Student: The target is an AMP-dependent synthetase/ligase domain-containing protein from Xanthomonas.

Target sequence: MSARFGQLLAEPHGHALRVLSATGNLHAQTLADAVARLAACLQTAGLTRVASRLDNGAGWLILDLALRLIDAVHVPLPTFFSDRQVLHALTSSGAQCVVTDAAAAAPPGTSGPLPALQQDALRCWRVAAIVE

Starting nanobody, numbered sequentially: QVQLQESGGGLVQAGGSLRLSCAASGTISNILAMGWYRQAPGKEREFVAAIISSGGTNYADSVKGRFTISRDNAKNTVYLQMNSLKPEDTAVYYCAVRRLDVEYVIIYLYWGQGTQVTVSS

The two are predicted to dock like this:
Amino acid sequence: MSARFGQLLAEPHGHALRVLSATGNLHAQTLADAVARLAACLQTAGLTRVASRLDNGAGWLILDLALRLIDAVHVPLPTFFSDRQVLHALTSSGAQCVVTDAAAAAPPGTSGPLPALQQDALRCWRVAAIVE
Amino acid sequence: QVQLQESGGGLVQAGGSLRLSCAASGTISNILAMGWYRQAPGKEREFVAAIISSGGTNYADSVKGRFTISRDNAKNTVYLQMNSLKPEDTAVYYCAVRRLDVEYVIIYLYWGQGTQVTVSS
């Protein structure tokens, strides 16, 4: 944890990008392309309220920016939430799906994965909660 | 740092067609989306259509089926084909570009100066 990694921009996305860049995993052109591809997929699926259950990292950032691009709501779920806390958050937020990394088990309250248009390391799960 | 040059507005009778163009120049790397908004007198500016750089399109309900957005990647130009025009389509049409600034991780929104579209009955 160097001072460079701790010297962050006040803007949320500037901070996240610098941290990812300091770890050497994300180029600017790759970020823009990934954001545009995910945004198109989310838009085609008609998603306007999307939860995430993701560790901090490139996937979280790409999802956040993609949702901003299509004027959709991002509902980030802390990874330490219990299944009950997740269910409650999904119900209260009205999230239509939960995005996880591809290796994750299906989140509680989901009825199955959405279309395989998610071809990167992310997977999207339809929320089965009762309509609010 | 993005300059937008709009063209194609004008006066047309109801039922007619117009095609708007908007060319982007300057700092055009990392453009995520291009699109159109409109503002009628006494009303707020409203979304019309957008095309994401990866190809996805989106339209306001009021124009679906009548308007088509497209782009020419080689020219960094977006087009709005407006068919079956109605008097309520009368407005100033603004080109908009959303560009990712990767240094600050900000999506900036740039506007053109607008082009008048007038649909007479």

Tutor: All structures and changes in binding discussed here are predicted, not measured.

Student: The first variant combines A33F in CDR1 with G55Y in CDR2. The binder's Ala33 only grazes target Leu69, and its Gly55 makes no lasting contact. How do these substitutions alter the interaction?

Tutor: The predicted interaction is enhanced, and this becomes the current lead. Phe33 packs against target Leu69, while Tyr55 lies against target Asp33, Ala36 and Arg37 and hydrogen-bonds to Asp33. The pose shifts, bringing binder Ile52 onto target Ala40 and Gln43 at the cost of contacts from binder Asn30 and Ser54. Both rings plausibly cover helical surface that the small residues left bare, though their contributions cannot be separated.

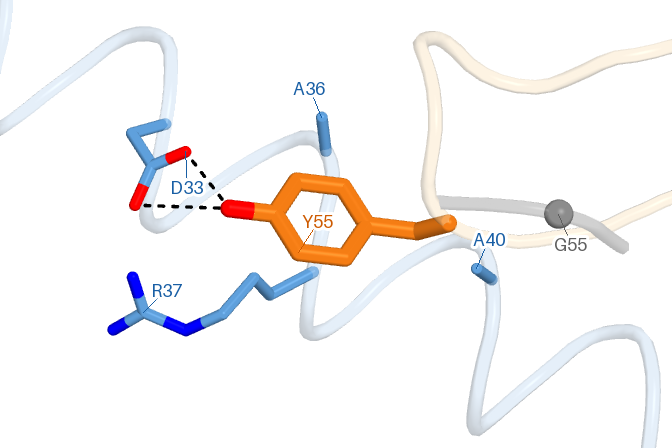
G55Y beside target Asp33, Ala36, Arg37 and Ala40, with the old side chain gray, the new one orange and target residues blue. Throughout, dashed lines are the polar contacts of just the one model drawn; a bond that most other predictions lack is treated as absent in the text.

Student: Next come I52W and R98N. Ile52 rests on target Ala36, Ala39, Ala40 and Gln43. Arg98, in CDR3, lies against target Leu69 and hydrogen-bonds to its backbone. If I can only afford improvements, does this variant qualify?

Tutor: It doesn't; predicted binding drops sharply. No reliable pose emerges, so there are no new contacts to inspect. Tryptophan may be too bulky for that spot, and asparagine may be too short to reach the backbone as arginine does.

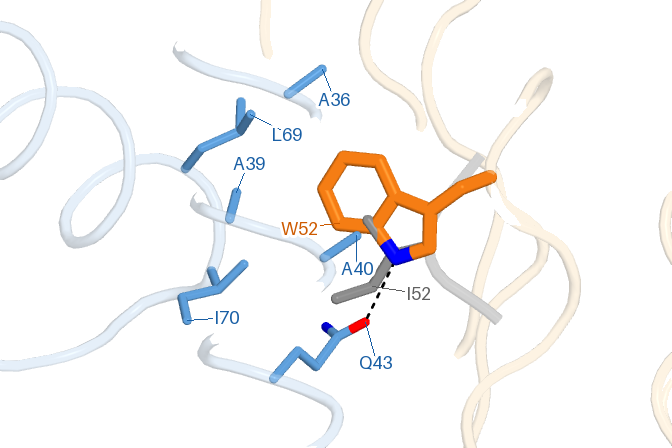
I52W with target Ala36, Ala39, Ala40, Gln43, Leu69 and Ile70.

Student: Consider L32I with Y55W. The binder's Leu32 touches target Ala32, Val35 and Leu69, and Tyr55 meets Asp33, Ala36 and Arg37. Beneficial, detrimental or neutral?

Tutor: Strongly detrimental, by prediction. Trp55 keeps the tyrosine's contacts, including the hydrogen bond, but Ile32 retains only target Leu69, and binder Ile52 loses target Gln43. I suspect position 32, where branching closer to the backbone may spoil the fit, although the tryptophan could share the blame.

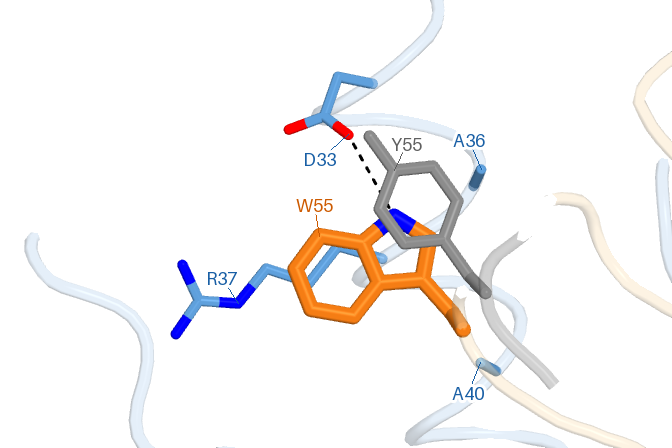
Y55W with target Asp33, Ala36, Arg37 and Ala40.

Student: Now S53L and Y55F, both in CDR2. Ser53 just brushes target Ala36, and Tyr55 has its hydrogen bond to target Asp33 and its packing nearby. Does binding rise?

Tutor: No, it is predicted to stay about flat, so the current lead stands. Leu53 settles on target Ala36. Phe55, with no hydroxyl, gives up the tyrosine's contacts and touches target Ala40, while binder Ile52 loses target Gln43. New nonpolar packing may offset the losses, or the hydrogen bond may simply be worth little.

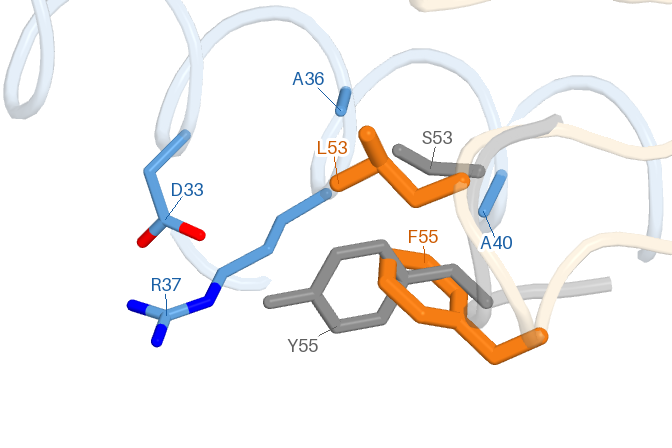
Y55F and S53L with target Asp33, Ala36, Arg37 and Ala40.

Student: Take L32F and Y104E. Leu32 sits against target Ala32, Val35 and Leu69, while Tyr104 in CDR3 hardly reaches target Leu9. Would the binder hold on more firmly?

Tutor: No, it is expected to hold far less firmly, and no dependable pose is found. A rigid ring may not fit where leucine does, which would agree with the isoleucine result in making shape matter here. The new charge at 104 could also contribute.

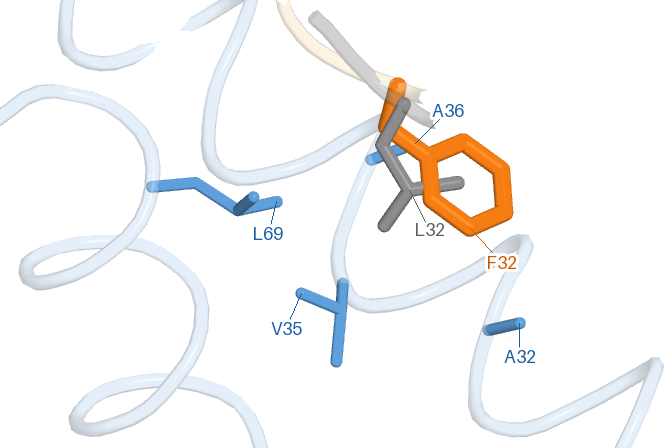
L32F with target Ala32, Val35, Ala36 and Leu69.

Student: What do I52F and I107L do to the interaction? Ile52 covers target Ala36, Ala39, Ala40 and Gln43, and Ile107 in CDR3 leans on target Arg68 and Leu69.

Tutor: The modelled interaction is greatly diminished. Leu107 keeps the same partners. Phe52 reaches target Leu69 and Ile70 but leaves Ala36 and Ala40. Binder Asn58 gains a hydrogen bond to target Gln43, and binder Arg98 gains one to the Arg68 backbone, plus a salt bridge with target Asp71. Those gains make the size of the drop hard to explain, though leaving the alanines may be costly.

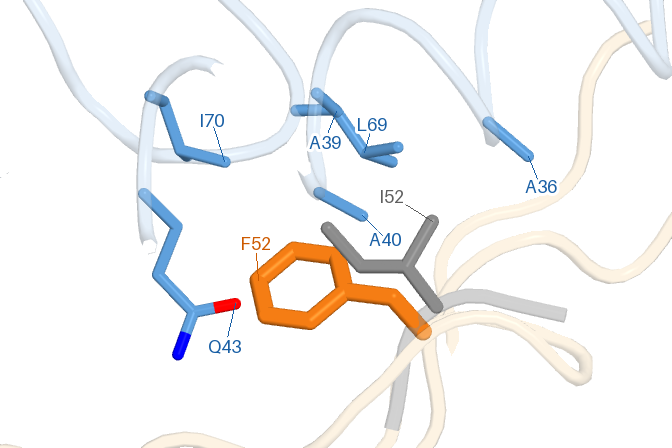
I52F with target Ala36, Ala39, Ala40, Gln43, Leu69 and Ile70.

Student: Another variant pairs I52L with E103Y. Ile52 has that same alanine-rich patch, and Glu103 in CDR3 only skims target Leu9 and Leu17. Does it earn a place in my budget?

Tutor: It doesn't; computed binding goes down. Leu52 keeps target Ala39, Ala40 and Gln43 and adds Leu69 and Ile70, but loses Ala36. Tyr103 meets target Pro12, and the binder's framework Phe47 meets target Gln43. Isoleucine's particular shape may suit this helix face better, though the change at 103 clouds the comparison.

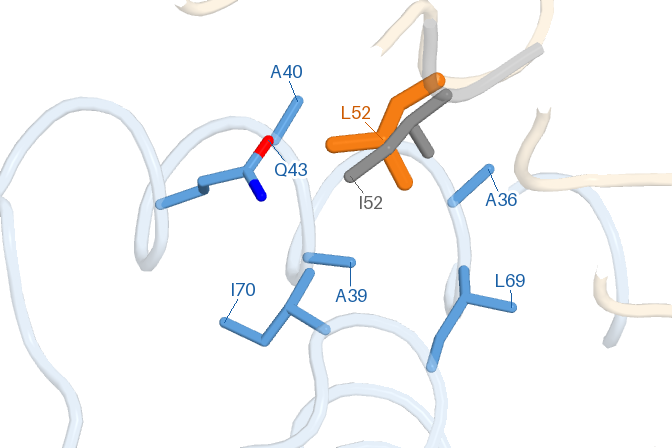
I52L with target Ala36, Ala39, Ala40, Gln43, Leu69 and Ile70.

Student: Which label fits N30T with I52Y? Asn30 in CDR1 lightly touches target Gln29 and Ala32, and Ile52 spans the target helix from Ala36 to Gln43.

Tutor: Detrimental, with a large predicted loss. Thr30 contacts target Ala28 and Ala32. Tyr52 hydrogen-bonds to target Gln43 and packs against Ala39, Ala40, Leu69 and Ile70. The pose moves, and binder Val105 loses target Leu61. As with phenylalanine and leucine, position 52 leaves Ala36 for Leu69 and Ile70, which appears to be a poor trade.

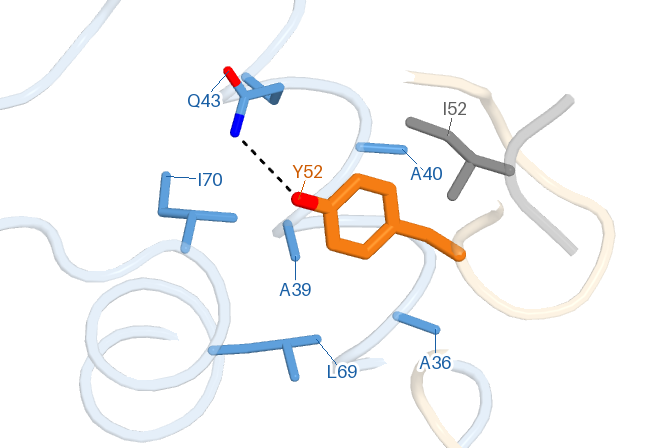
I52Y with target Ala36, Ala39, Ala40, Gln43, Leu69 and Ile70.

Student: Neither Gly56 in CDR2 nor Tyr108 in CDR3 touches the target consistently. Does binding rise after G56S and Y108E?

Tutor: Yes, predicted binding rises, and this variant becomes the current lead. Ser56 packs against target Ala40, and binder Asn58 gains a hydrogen bond to target Thr44. Serine may fill a small gap and steady a loop that glycine left flexible. Glu108 still makes no regular contact, but an indirect contribution remains possible.

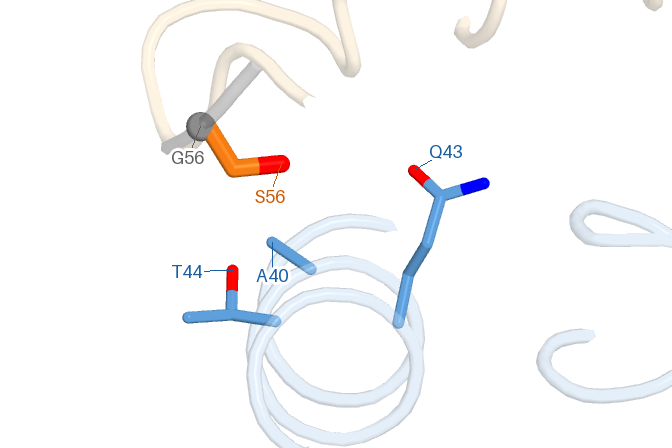
G56S with target Ala40, Gln43 and Thr44.

Student: Tyr55 lies against target Asp33, Ala36 and Arg37, hydrogen-bonding to Asp33, and Ser56 touches Ala40. Would Y55S with S56D give a firmer hold?

Tutor: No, the predicted hold is weaker. Ser55 has no stable contact. Asp56 stays on target Ala40, and binder Arg98 reaches target Asp71, but binder Asn58 loses its bond to target Thr44. Removing the ring probably uncovers useful surface, and a charge beside alanine may also be unwelcome.

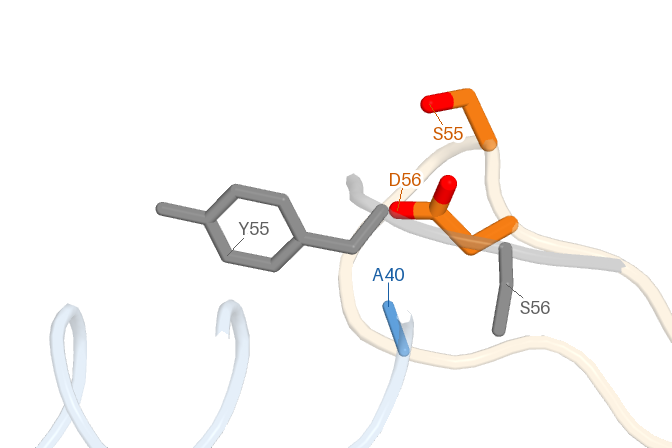
Y55S and S56D near target Ala40, with the old binder laid onto the new pose.

Student: In CDR3, Val105 contacts target Phe5, Leu61 and Leu65, while Leu109 has no regular partner. How do V105I and L109P alter the interaction?

Tutor: It is enhanced in the prediction, and both substitutions join the current lead. Ile105 packs only against target Leu61, and Pro109 stays clear of the target, so the contacts don't explain the gain. Proline might stiffen the loop in a useful shape, or isoleucine might fit more snugly.

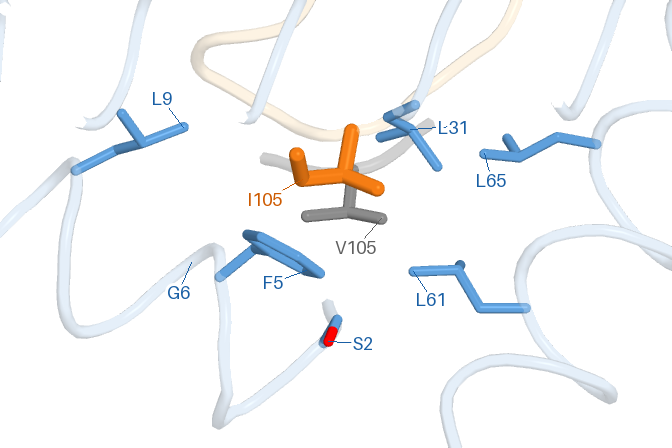
V105I with nearby target residues, including Phe5, Leu61 and Leu65.

Student: Do L32T and I52N qualify as an improvement? Leu32 covers target Ala32, Val35 and Leu69, and Ile52 covers Ala36, Ala39, Ala40 and Gln43.

Tutor: They don't; expected binding falls steeply, and the complex has no trustworthy pose. Both substitutions put polar groups against a largely nonpolar surface, which probably offers little in return for the water they would have to shed.

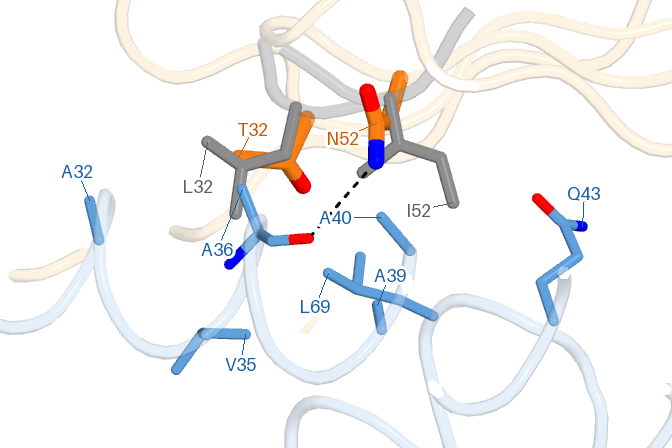
I52N and L32T with target residues including Ala32, Val35, Ala36, Ala39, Ala40 and Leu69.

Student: Choose a label for R98E with V102G. Arg98 packs against target Leu69 and bonds to its backbone, and Val102 in CDR3 touches target Ala28.

Tutor: Severely detrimental in the prediction, with no convincing pose. Glutamate cannot donate arginine's hydrogen bond, and it would bring a negative charge near target Asp71. Glycine removes a nonpolar side chain and may loosen the loop, so either could be responsible.

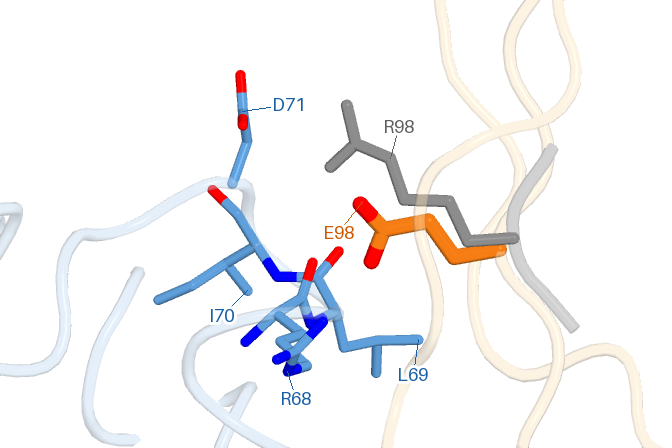
R98E with target Arg68, Leu69, Ile70 and Asp71, the variant laid onto the earlier design's pose.

Student: Ala50 in CDR2 scarcely meets target Gln43, and Leu100 in CDR3 nestles against target Leu31, Ala32 and Leu65. Does binding rise with A50E and L100M?

Tutor: No, it is predicted to fall a long way, and the pose becomes uncertain. Glutamate may force a larger, charged group into a tight space, while flexible methionine may fill the nonpolar site less well than leucine.

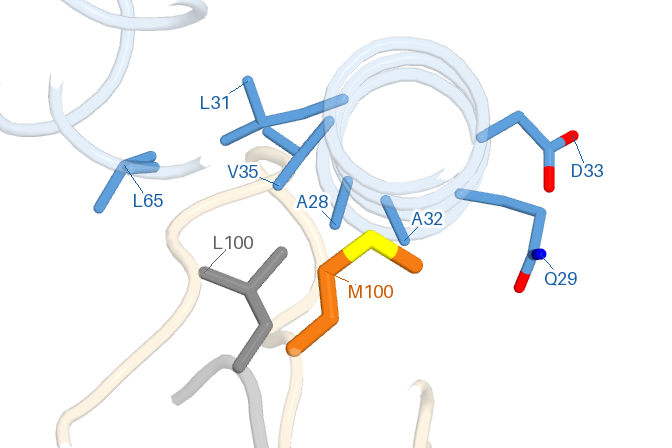
L100M with target residues including Leu31, Ala32 and Leu65, the variant laid onto the earlier design's pose.

Student: Suppose S56F accompanies R98E. Ser56 rests on target Ala40, and Arg98 holds target Leu69 through packing and the backbone bond. Would the grip be firmer?

Tutor: No, the predicted grip is much weaker, again without a reliable pose. Phenylalanine may crowd target Ala40. Still, every variant replacing Arg98 loses its pose whatever the accompanying substitution, which suggests that the arginine matters.

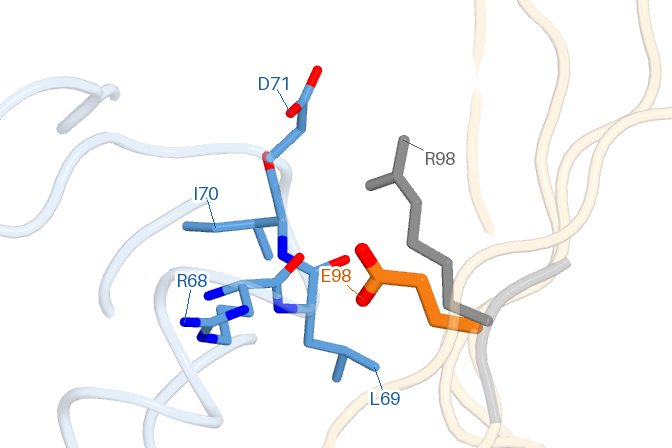
R98E beside target Arg68, Leu69, Ile70 and Asp71, the variant laid onto the earlier design's pose.

Student: Which design is best overall?

Tutor: The one carrying A33F, G55Y, G56S, V105I, Y108E and L109P. It is predicted to bind far better than the start, with a confidently modelled interface.

Final sequence: QVQLQESGGGLVQAGGSLRLSCAASGTISNILFMGWYRQAPGKEREFVAAIISSYSTNYADSVKGRFTISRDNAKNTVYLQMNSLKPEDTAVYYCAVRRLDVEYIIIEPYWGQGTQVTVSS

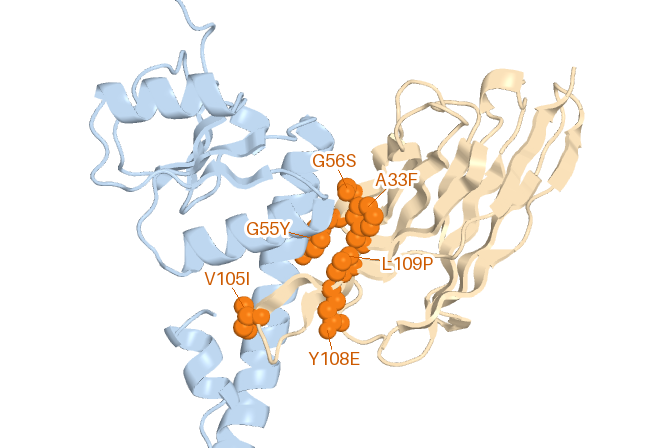
The whole final complex, with the target pale blue, the binder pale orange and side chains that differ from the start as orange spheres.

Student: What does this target want from a binder?

Tutor: The predictions favor closely fitting nonpolar side chains against its helices. That means binder Leu32 on target Ala32, Val35 and Leu69, and Ile52 on target Ala36, Ala39, Ala40 and Gln43. In CDR3, binder Leu100, Val102, Ile105 and Ile107 cover target Ala28, Leu31, Leu61, Leu65 and Leu69. Binder Phe33 also packs against Leu69, and Arg98 supplies a long hydrogen-bond donor for its backbone.

In CDR2, they favor an aromatic ring at 55, a small residue at 56, and Asn58 bonding to target Thr44. The final Tyr55 packs against target Ala36 and Arg37 without the Asp33 hydrogen bond, so packing may be its main contribution.

They argue against changing the size, branching or polarity of 32 and 52, replacing Arg98, or shrinking 55 to serine. Because the substitutions all come in pairs, each of these preferences is an inference. The predicted gains come from variants that build on loosely engaged positions or adjust CDR3 while leaving Leu32, Ile52 and Arg98 in place.